Target, the ATP-dependent Clp protease proteolytic subunit of Nitratidesulfovibrio vulgaris: MPVPIVIESTGRAERAYDIYSRLLKDRIVLLGTPIDDQVASLICAQLLFLESENPEKEIHMYINSPGGSVTAGMAIYDTMQYINSPVSTLCMGQAASMGALLLAAGAPGLRFSLPHSRIMIHQPSGGFQGQATDIDIQAREVLRLKQSLNAIMSQHTGKPLEQVALDTERDYFMGPEEAQAYGLIDRVLTSRSEATDTISK

Starting minibinder, 85 residues: SYEEELEEVYERLKKKNKHFAEGLLNALKSLSDKSALELMKEFFEFAYAAVDDEDPDLKEMLELTVQMIDAYKKAFRGGKRSVYW

A model of the two together, with the target as the first chain:
Amino acid sequence: MPVPIVIESTGRAERAYDIYSRLLKDRIVLLGTPIDDQVASLICAQLLFLESENPEKEIHMYINSPGGSVTAGMAIYDTMQYINSPVSTLCMGQAASMGALLLAAGAPGLRFSLPHSRIMIHQPSGGFQGQATDIDIQAREVLRLKQSLNAIMSQHTGKPLEQVALDTERDYFMGPEEAQAYGLIDRVLTSRSEATDTISK
Amino acid sequence: SYEEELEEVYERLKKKNKHFAEGLLNALKSLSDKSALELMKEFFEFAYAAVDDEDPDLKEMLELTVQMIDAYKKAFRGGKRSVYW
Repeated sequence: MPVPIVIESTGRAERAYDIYSRLLKDRIVLLGTPIDDQVASLICAQLLFLESENPEKEIHMYINSPGGSVTAGMAIYDTMQYINSPVSTLCMGQAASMGALLLAAGAPGLRFSLPHSRIMIHQPSGGFQGQATDIDIQAREVLRLKQSLNAIMSQHTGKPLEQVALDTERDYFMGPEEAQAYGLIDRVLTSRSEATDTISK
Repeated sequence: SYEEELEEVYERLKKKNKHFAEGLLNALKSLSDKSALELMKEFFEFAYAAVDDEDPDLKEMLELTVQMIDAYKKAFRGGKRSVYW
């Protein structure tokens, strides 16, 4: 599929951008796919670049993702927490698994959802092969990761760790208002002017 | 050596912007796929071309960034267990 081209006129000149480069000029980072190393590399690069341009100005992360690789998602998460630029998050469509964790990891007060989004949390999963000892080692690592992810979710939602552990044993789906009550987001938005007023300097 | 190249470029980038350099290295260490490293390099090459020529400090930082990713890729021997350090 070809990438749309946008032409911007400033009154003095016209410049052509692919749509993603144009969004980047407005400090918009789009996570619109499952999360793997390739996606994470681009998201981390964008976050680092935008911080380097203006470390005090907000970055806007738009999320429509089913999740994916935990290690790739953690690279994004760690970068979001590392940079000085506040990162707002907005769920549009869905935020599931690692997508929900990244949604909740937005700057306090700047975590949003559109009204018809679906948010889902659950425990990590995996398949293992090898000799019995190797399988045991790998299973223990997933359980350690499960505890770490639950702790991060507890930190960002304010829910007790034990409650998060219970809620994530199976797929736990929420609408935006339920996600707000859970502490995953701060507000459900109905128009862009609400978001701009909230996140403007 | 590839290790020496990486260290030299990293130190130069740190002198330019320590916070950025450390963030970049953390992100590189988190990635386990050579094609993901290539995509990151391509992004910064694109950013270099897009940044105004009137900002020489940012231009230099982006140039060093591309060099650092390239040096990291050379030290990266392939596979997830072949990491420079």

The site is largely helical, with a hydrophobic stretch (target Leu42, Ala45, Leu48 and Phe49) bordered by target Asp37, Gln38, Glu51 and Tyr82. The binder covers it mainly with helices 2 and 3. All structures and effects here are computational predictions, with no laboratory measurement behind them. Each step makes replacements in the best binder so far, called the reference, and is compared with it.

## Step 1: Leu39Val + Ala50Leu

In helix 3, Leu39 rests against target Gln38 and Leu42, while Ala50 has no lasting contact. The predicted result is a probable gain in affinity. Val39 keeps both partners, binder Phe43 reaches target Leu42, and binder Val83 forms a backbone hydrogen bond with target Val70. The shorter valine may let the helix settle closer, although neither replacement is tested alone. This design becomes the reference.

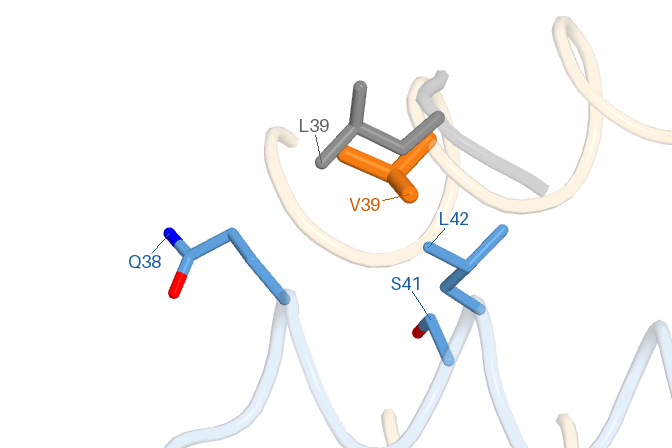
Leu39Val beside target Gln38, Ser41 and Leu42, with the old side chain gray, the new one orange and target residues blue. Dashes in these pictures mark polar contacts in a single prediction; a bond that most other predictions lack is treated as absent in the text.

## Step 2: Ser35Lys + Phe46Lys

On the same helix, Ser35 hydrogen-bonds to target Gln38, and Phe46 lies against target Ser21. The computed effect on affinity is beneficial. Lys35 leans on Gln38 without the hydrogen bond, and Lys46 forms a salt bridge with target Asp18. A charge pair plausibly suits this polar edge better than an aromatic ring. Both lysines are carried forward.

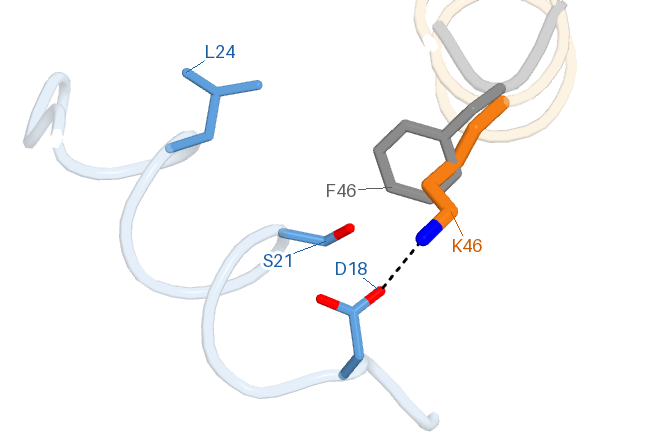
Phe46Lys with target Asp18, Ser21 and Leu24.

## Step 3: Ser30Met + Leu31Met

Ser30 in helix 2 touches target Ala75, and Leu31 in the following loop contacts target Asp37, Ala40, Ser41 and Ala75. With these replacements, the binder is expected to bind equally well. Met30 adds target Met74, while Met31 retains only Ser41, so gains and losses may cancel. The reference is unchanged.

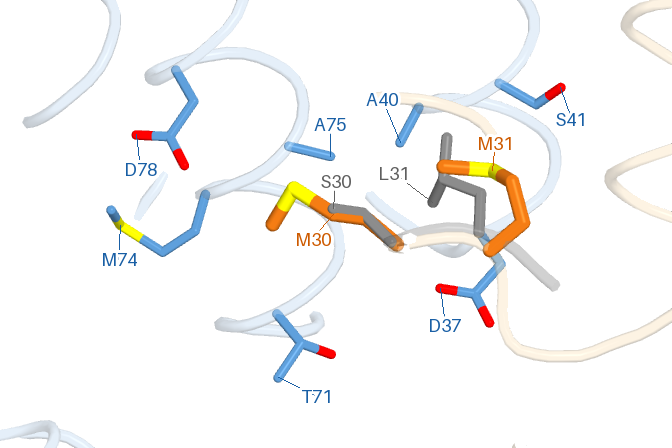
Ser30Met + Leu31Met with target Asp37, Ser41, Met74 and Ala75.

## Step 4: Leu25Tyr + Leu31Met

Leu25 in helix 2 has no regular partner, and Leu31 again starts among target Asp37, Ala40, Ser41 and Ala75. The model estimates no change in binding. Tyr25 stays off the target and Met31 keeps only Ser41, suggesting that the wider contacts of Leu31 are dispensable. Neither replacement is kept.

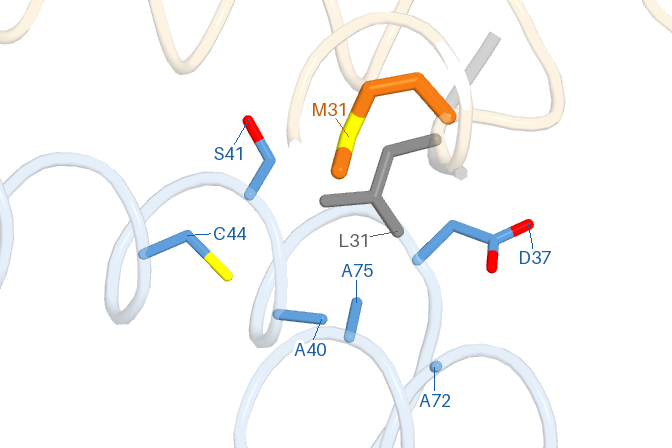
Leu31Met with target Asp37, Ala40, Ser41 and Ala75.

## Step 5: Glu22Lys + Val39Ile

Glu22 in helix 2 grazes target Tyr82, and Val39 meets target Gln38 and Leu42. The prediction is that there is probably no real difference. Lys22 remains marginal, while Ile39 keeps Gln38 but loses Leu42. Position 39 seems to tolerate another branched hydrophobic residue. The reference stands.

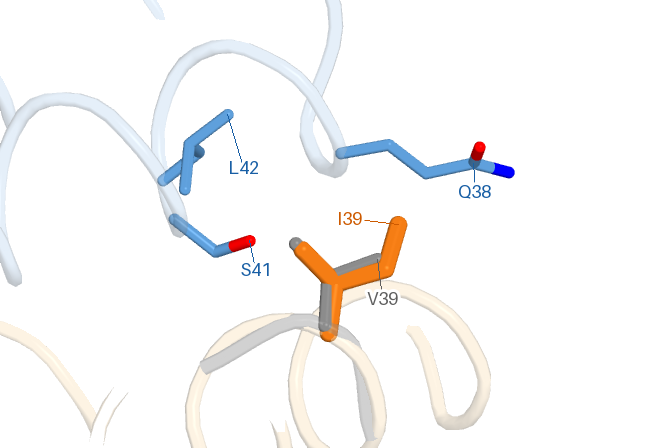
Val39Ile with target Gln38, Ser41 and Leu42.

## Step 6: His19Lys + Ser30Met + Val39Ser + Leu58Lys

His19 in helix 2 hydrogen-bonds to target Glu51 and Tyr82. Ser30 touches target Ala75, Val39 meets target Gln38 and Leu42, and Leu58 in helix 4 skims target Ser52 and Glu53. The modelled effect on affinity is detrimental.

Lys19 loses Glu51, Met30 adds target Met74, Ser39 hydrogen-bonds to Gln38, and Lys58 pairs with Glu53. Binder Gly23 loses its backbone bond to Tyr82, and binder Phe43 leaves Leu42. The new polar contacts may not repay the poorer hydrophobic packing, but no single cause is isolated. The set is dropped.

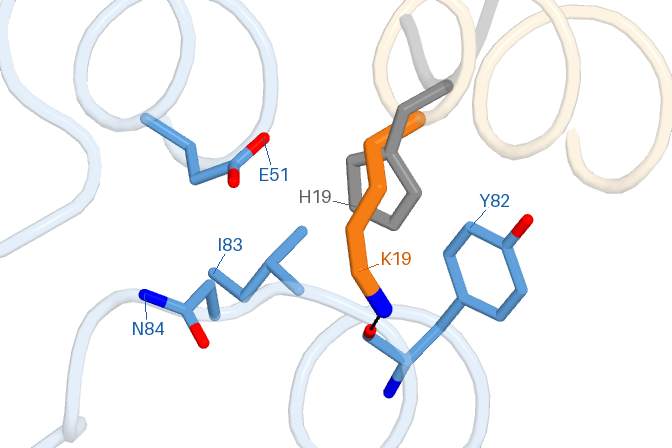
His19Lys with target Glu51, Tyr82, Ile83 and Asn84.

## Step 7: His19Lys + Val51Lys + Glu54Asp + Glu63Asp

His19 bonds to target Glu51 and Tyr82, and loop residue Val51 touches target Phe49. Glu54 in that loop and Glu63 in helix 4 lack stable contacts. The altered binder is predicted to bind about as well.

Lys19 lies along target Tyr82, Ile83 and Asn84. Lys51 gains a salt bridge to target Glu53, while binder Lys46 loses its own to target Asp18. These exchanges may balance, and lysine at position 19 is evidently tolerable in some settings. The reference is retained.

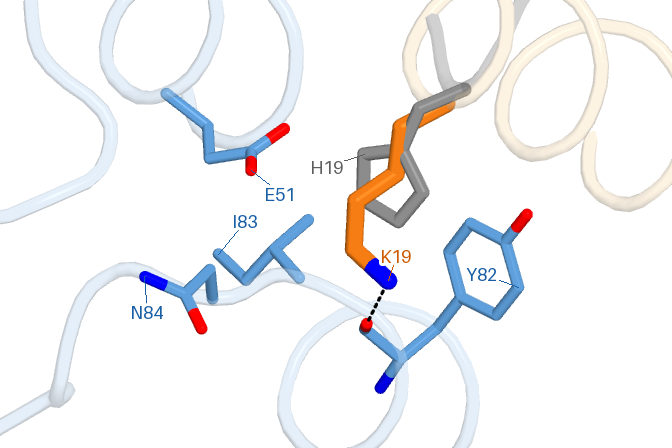
His19Lys near target Glu51, Tyr82, Ile83 and Asn84.

## Step 8: Gly23Tyr + Ser82Asn

The backbone of Gly23 in helix 2 hydrogen-bonds to target Tyr82, and binder Ser82, in a loop, bonds to target Ser69 and Thr71. The prediction points to a large loss in affinity. The binder can no longer be placed reliably, so new contacts cannot be read. A tyrosine ring may not fit where glycine allowed a close approach, though Asn82 could contribute. The pair is discarded.

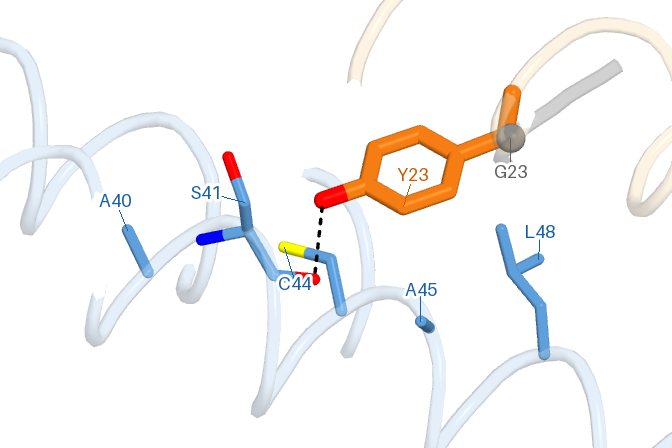
Gly23Tyr, with the old binder laid onto the new pose, near target Ser41, Cys44, Ala45 and Leu48.

## Step 9: His19Arg + Lys35Glu

His19 links target Glu51 and Tyr82, and Lys35 leans on target Gln38. The expected effect on affinity is detrimental. Arg19 forms a salt bridge with Glu51, but binder Gly23 loses its bond to Tyr82 and Glu35 scarcely reaches Gln38. Arginine may shift helix 2, or glutamate may be unwelcome near target Asp37. Neither is adopted.

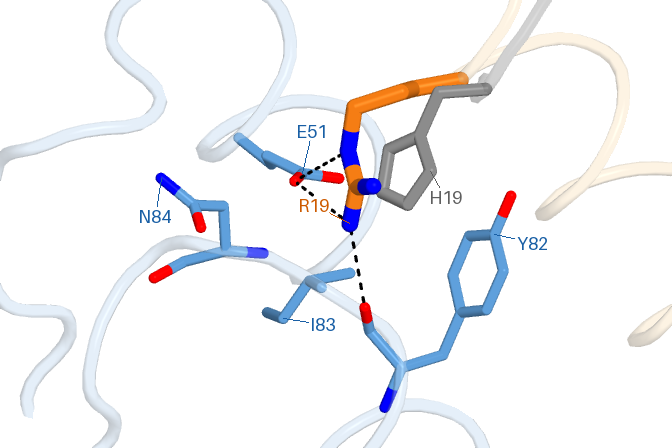
His19Arg with target Glu51, Tyr82, Ile83 and Asn84.

## Step 10: Lys29Gln + Val39Glu + Lys46Glu + Leu62Ala

Lys29 in helix 2 has no consistent partner. Val39 meets target Gln38 and Leu42, Lys46 pairs with target Asp18, and Leu62 in helix 4 touches target Phe49. With these replacements, the binder is predicted to bind far worse.

Gln29 remains free, Glu39 loses Leu42, Ala62 falls short of Phe49, and Glu46 puts a negative charge beside Asp18. Repulsion and lost hydrophobic contact probably add together. The reference stays.

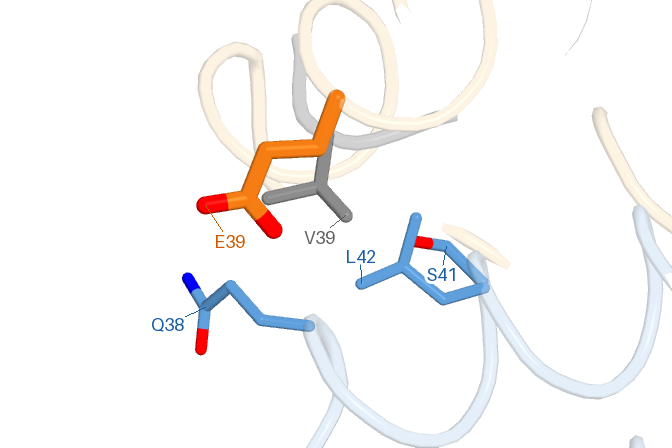
Val39Glu with target Gln38, Ser41 and Leu42.

## Step 11: Leu24Met + Val83Leu

Binder Leu24 in helix 2 touches target Leu48. Val83, in the terminal loop, bonds to the backbone of target Val70 and nestles against target Val70, Val142 and Leu145. The model estimates that binding is essentially unchanged. Met24 keeps Leu48, whereas Leu83 makes no lasting contact, which suggests that this part of the tail contributes little. The pair is not carried forward.

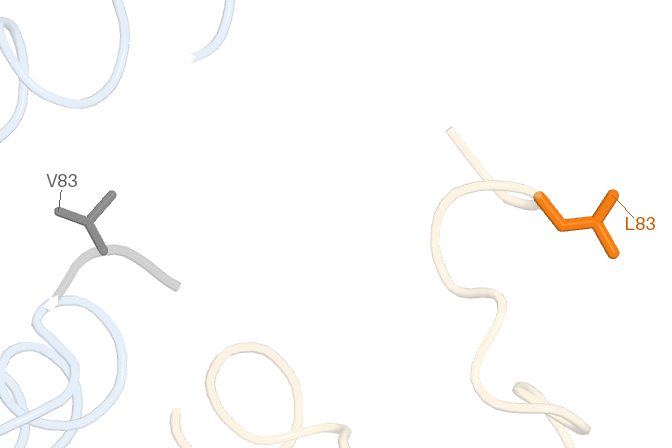
Val83Leu, with the old binder laid onto the new pose and no target residue close enough to draw.

## Step 12: Leu31Met + Ala47Met + Ala49Glu + Leu58Met

Leu31 sits among target Asp37, Ala40, Ser41 and Ala75. In helix 3, Ala47 touches target Phe49 and Ala49 grazes target Arg15, while Leu58 in helix 4 skims target Ser52 and Glu53. The predicted result is probably a slight gain in affinity.

Met47 spans target Leu24 and Phe49, and Met58 rests on Glu53. Met31 keeps only Ser41, and Glu49 has no stable partner. Since Leu31Met brought no gain in earlier pairings, fuller packing at 47 or 58 is the likelier explanation. All four enter the reference.

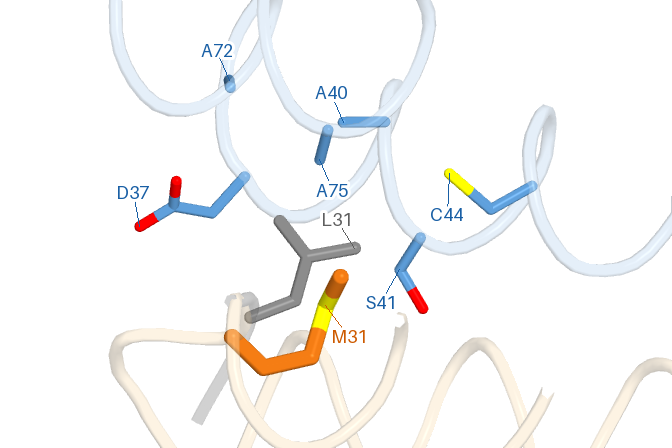
Leu31Met near target Asp37, Ala40, Ser41 and Ala75.

## Step 13: Lys35Ser + Lys46Phe

Lys35, against target Gln38, and Lys46, paired with target Asp18, revert to the starting residues. The computed effect on affinity is detrimental. Ser35 regains its hydrogen bond to Gln38, and Phe46 returns to target Ser21 at the cost of the salt bridge. This mirrors step 2 and supports the lysines as a pair, so both remain.

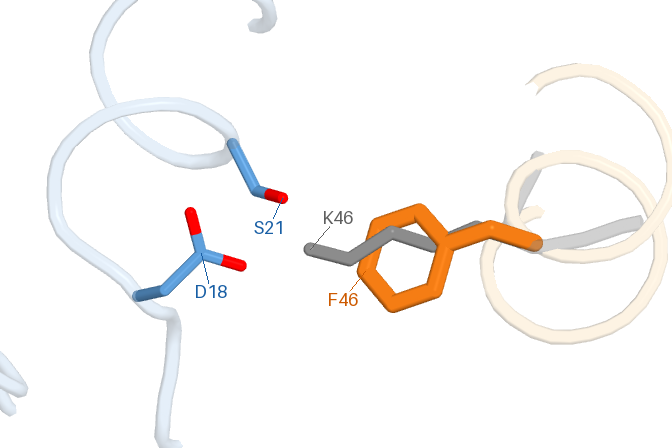
Lys46Phe with target Asp18 and Ser21.

## Step 14: His19Lys + Lys35Gln + Met40Ala + Met47Ala

His19 bonds to target Glu51 and Tyr82, and Lys35 touches target Gln38. Further along helix 3, Met40 covers target Ser41 and Ala45, and Met47 covers target Leu24 and Phe49. The resulting binder is expected to bind slightly worse.

Lys19 touches Glu51 without a hydrogen bond, while Gln35 gains one to Gln38. Ala40 retains only a backbone bond to Ser41, and Ala47 reaches only Phe49. Thinner hydrophobic packing may explain the small decline. The reference is kept.

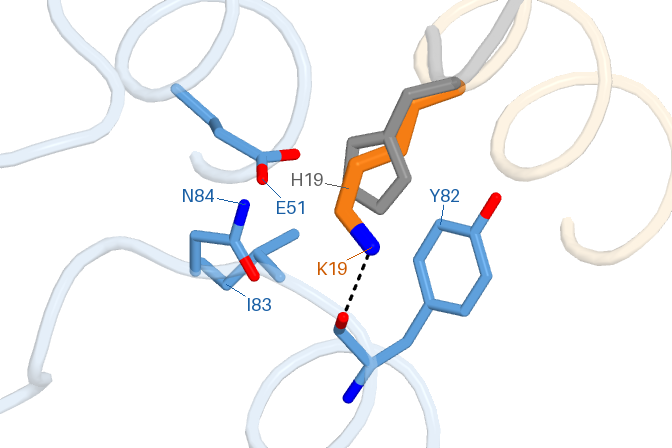
His19Lys beside target Glu51, Tyr82, Ile83 and Asn84.

## Step 15: Gly23Trp + Phe44Gly

Gly23 bonds through its backbone to target Tyr82, and Phe44 in helix 3 lies on target Ala45. The model estimates greatly diminished binding and yields no trustworthy arrangement of the complex. Tryptophan may obstruct helix 2, while glycine removes a ring and could destabilize helix 3. Both are set aside.

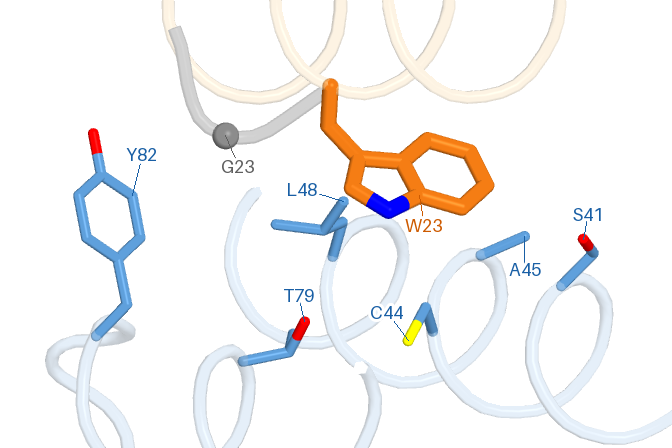
Gly23Trp with target Cys44, Leu48, Thr79 and Tyr82.

## Step 16: Gly23Tyr + Ala36Tyr

Gly23 bonds to target Tyr82, while Ala36 in helix 3 touches target Asp37 and makes a backbone bond to target Ser41. A large loss in affinity is predicted. The placement is too uncertain to assign contacts, but bulky rings at two close approaches could plausibly hold the surfaces apart. The reference is unchanged.

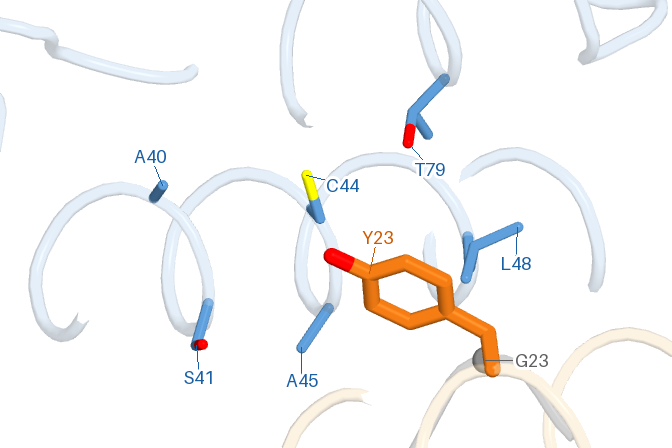
Gly23Tyr, with the old binder laid onto the new pose, near target Ser41, Cys44, Leu48 and Thr79.

## Final design and target preferences

The best design comes from step 12 and also carries the replacements of steps 1 and 2. It is predicted to bind far better than the start.

Final sequence: SYEEELEEVYERLKKKNKHFAEGLLNALKSMSDKKALEVMKEFFEKMYELVDDEDPDMKEMLELTVQMIDAYKKAFRGGKRSVYW

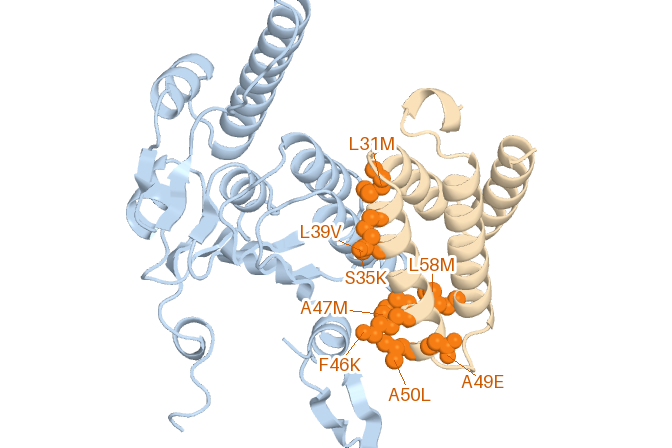
The final complex, with the target pale blue, the binder pale orange and side chains that differ from the start as orange spheres.

The predictions favor a hydrophobic center. Binder Phe43 contacts target Leu24, Leu42, Ala45, Gln46 and Phe49. Around it, binder Met40 and Phe44 cover target Ala45, binder Met47, Val51 and Leu62 surround target Phe49, and binder Phe20 covers target Leu48. Valine or isoleucine suits binder position 39. At the polar edges, the favored binder residues are Lys46 facing target Asp18, Lys35 beside target Gln38, and His19 between target Glu51 and Tyr82, although lysine there is sometimes tolerated. Binder positions 31 and 83 appear permissive.

The predictions argue against acidic residues at binder positions 35 and 46, polar residues at 39, and trimming the hydrophobic side chains, with the caveat that each was tried alongside other replacements. They most consistently favor keeping glycine at binder position 23, since every design with an aromatic residue there loses its reliably modelled fit to the target.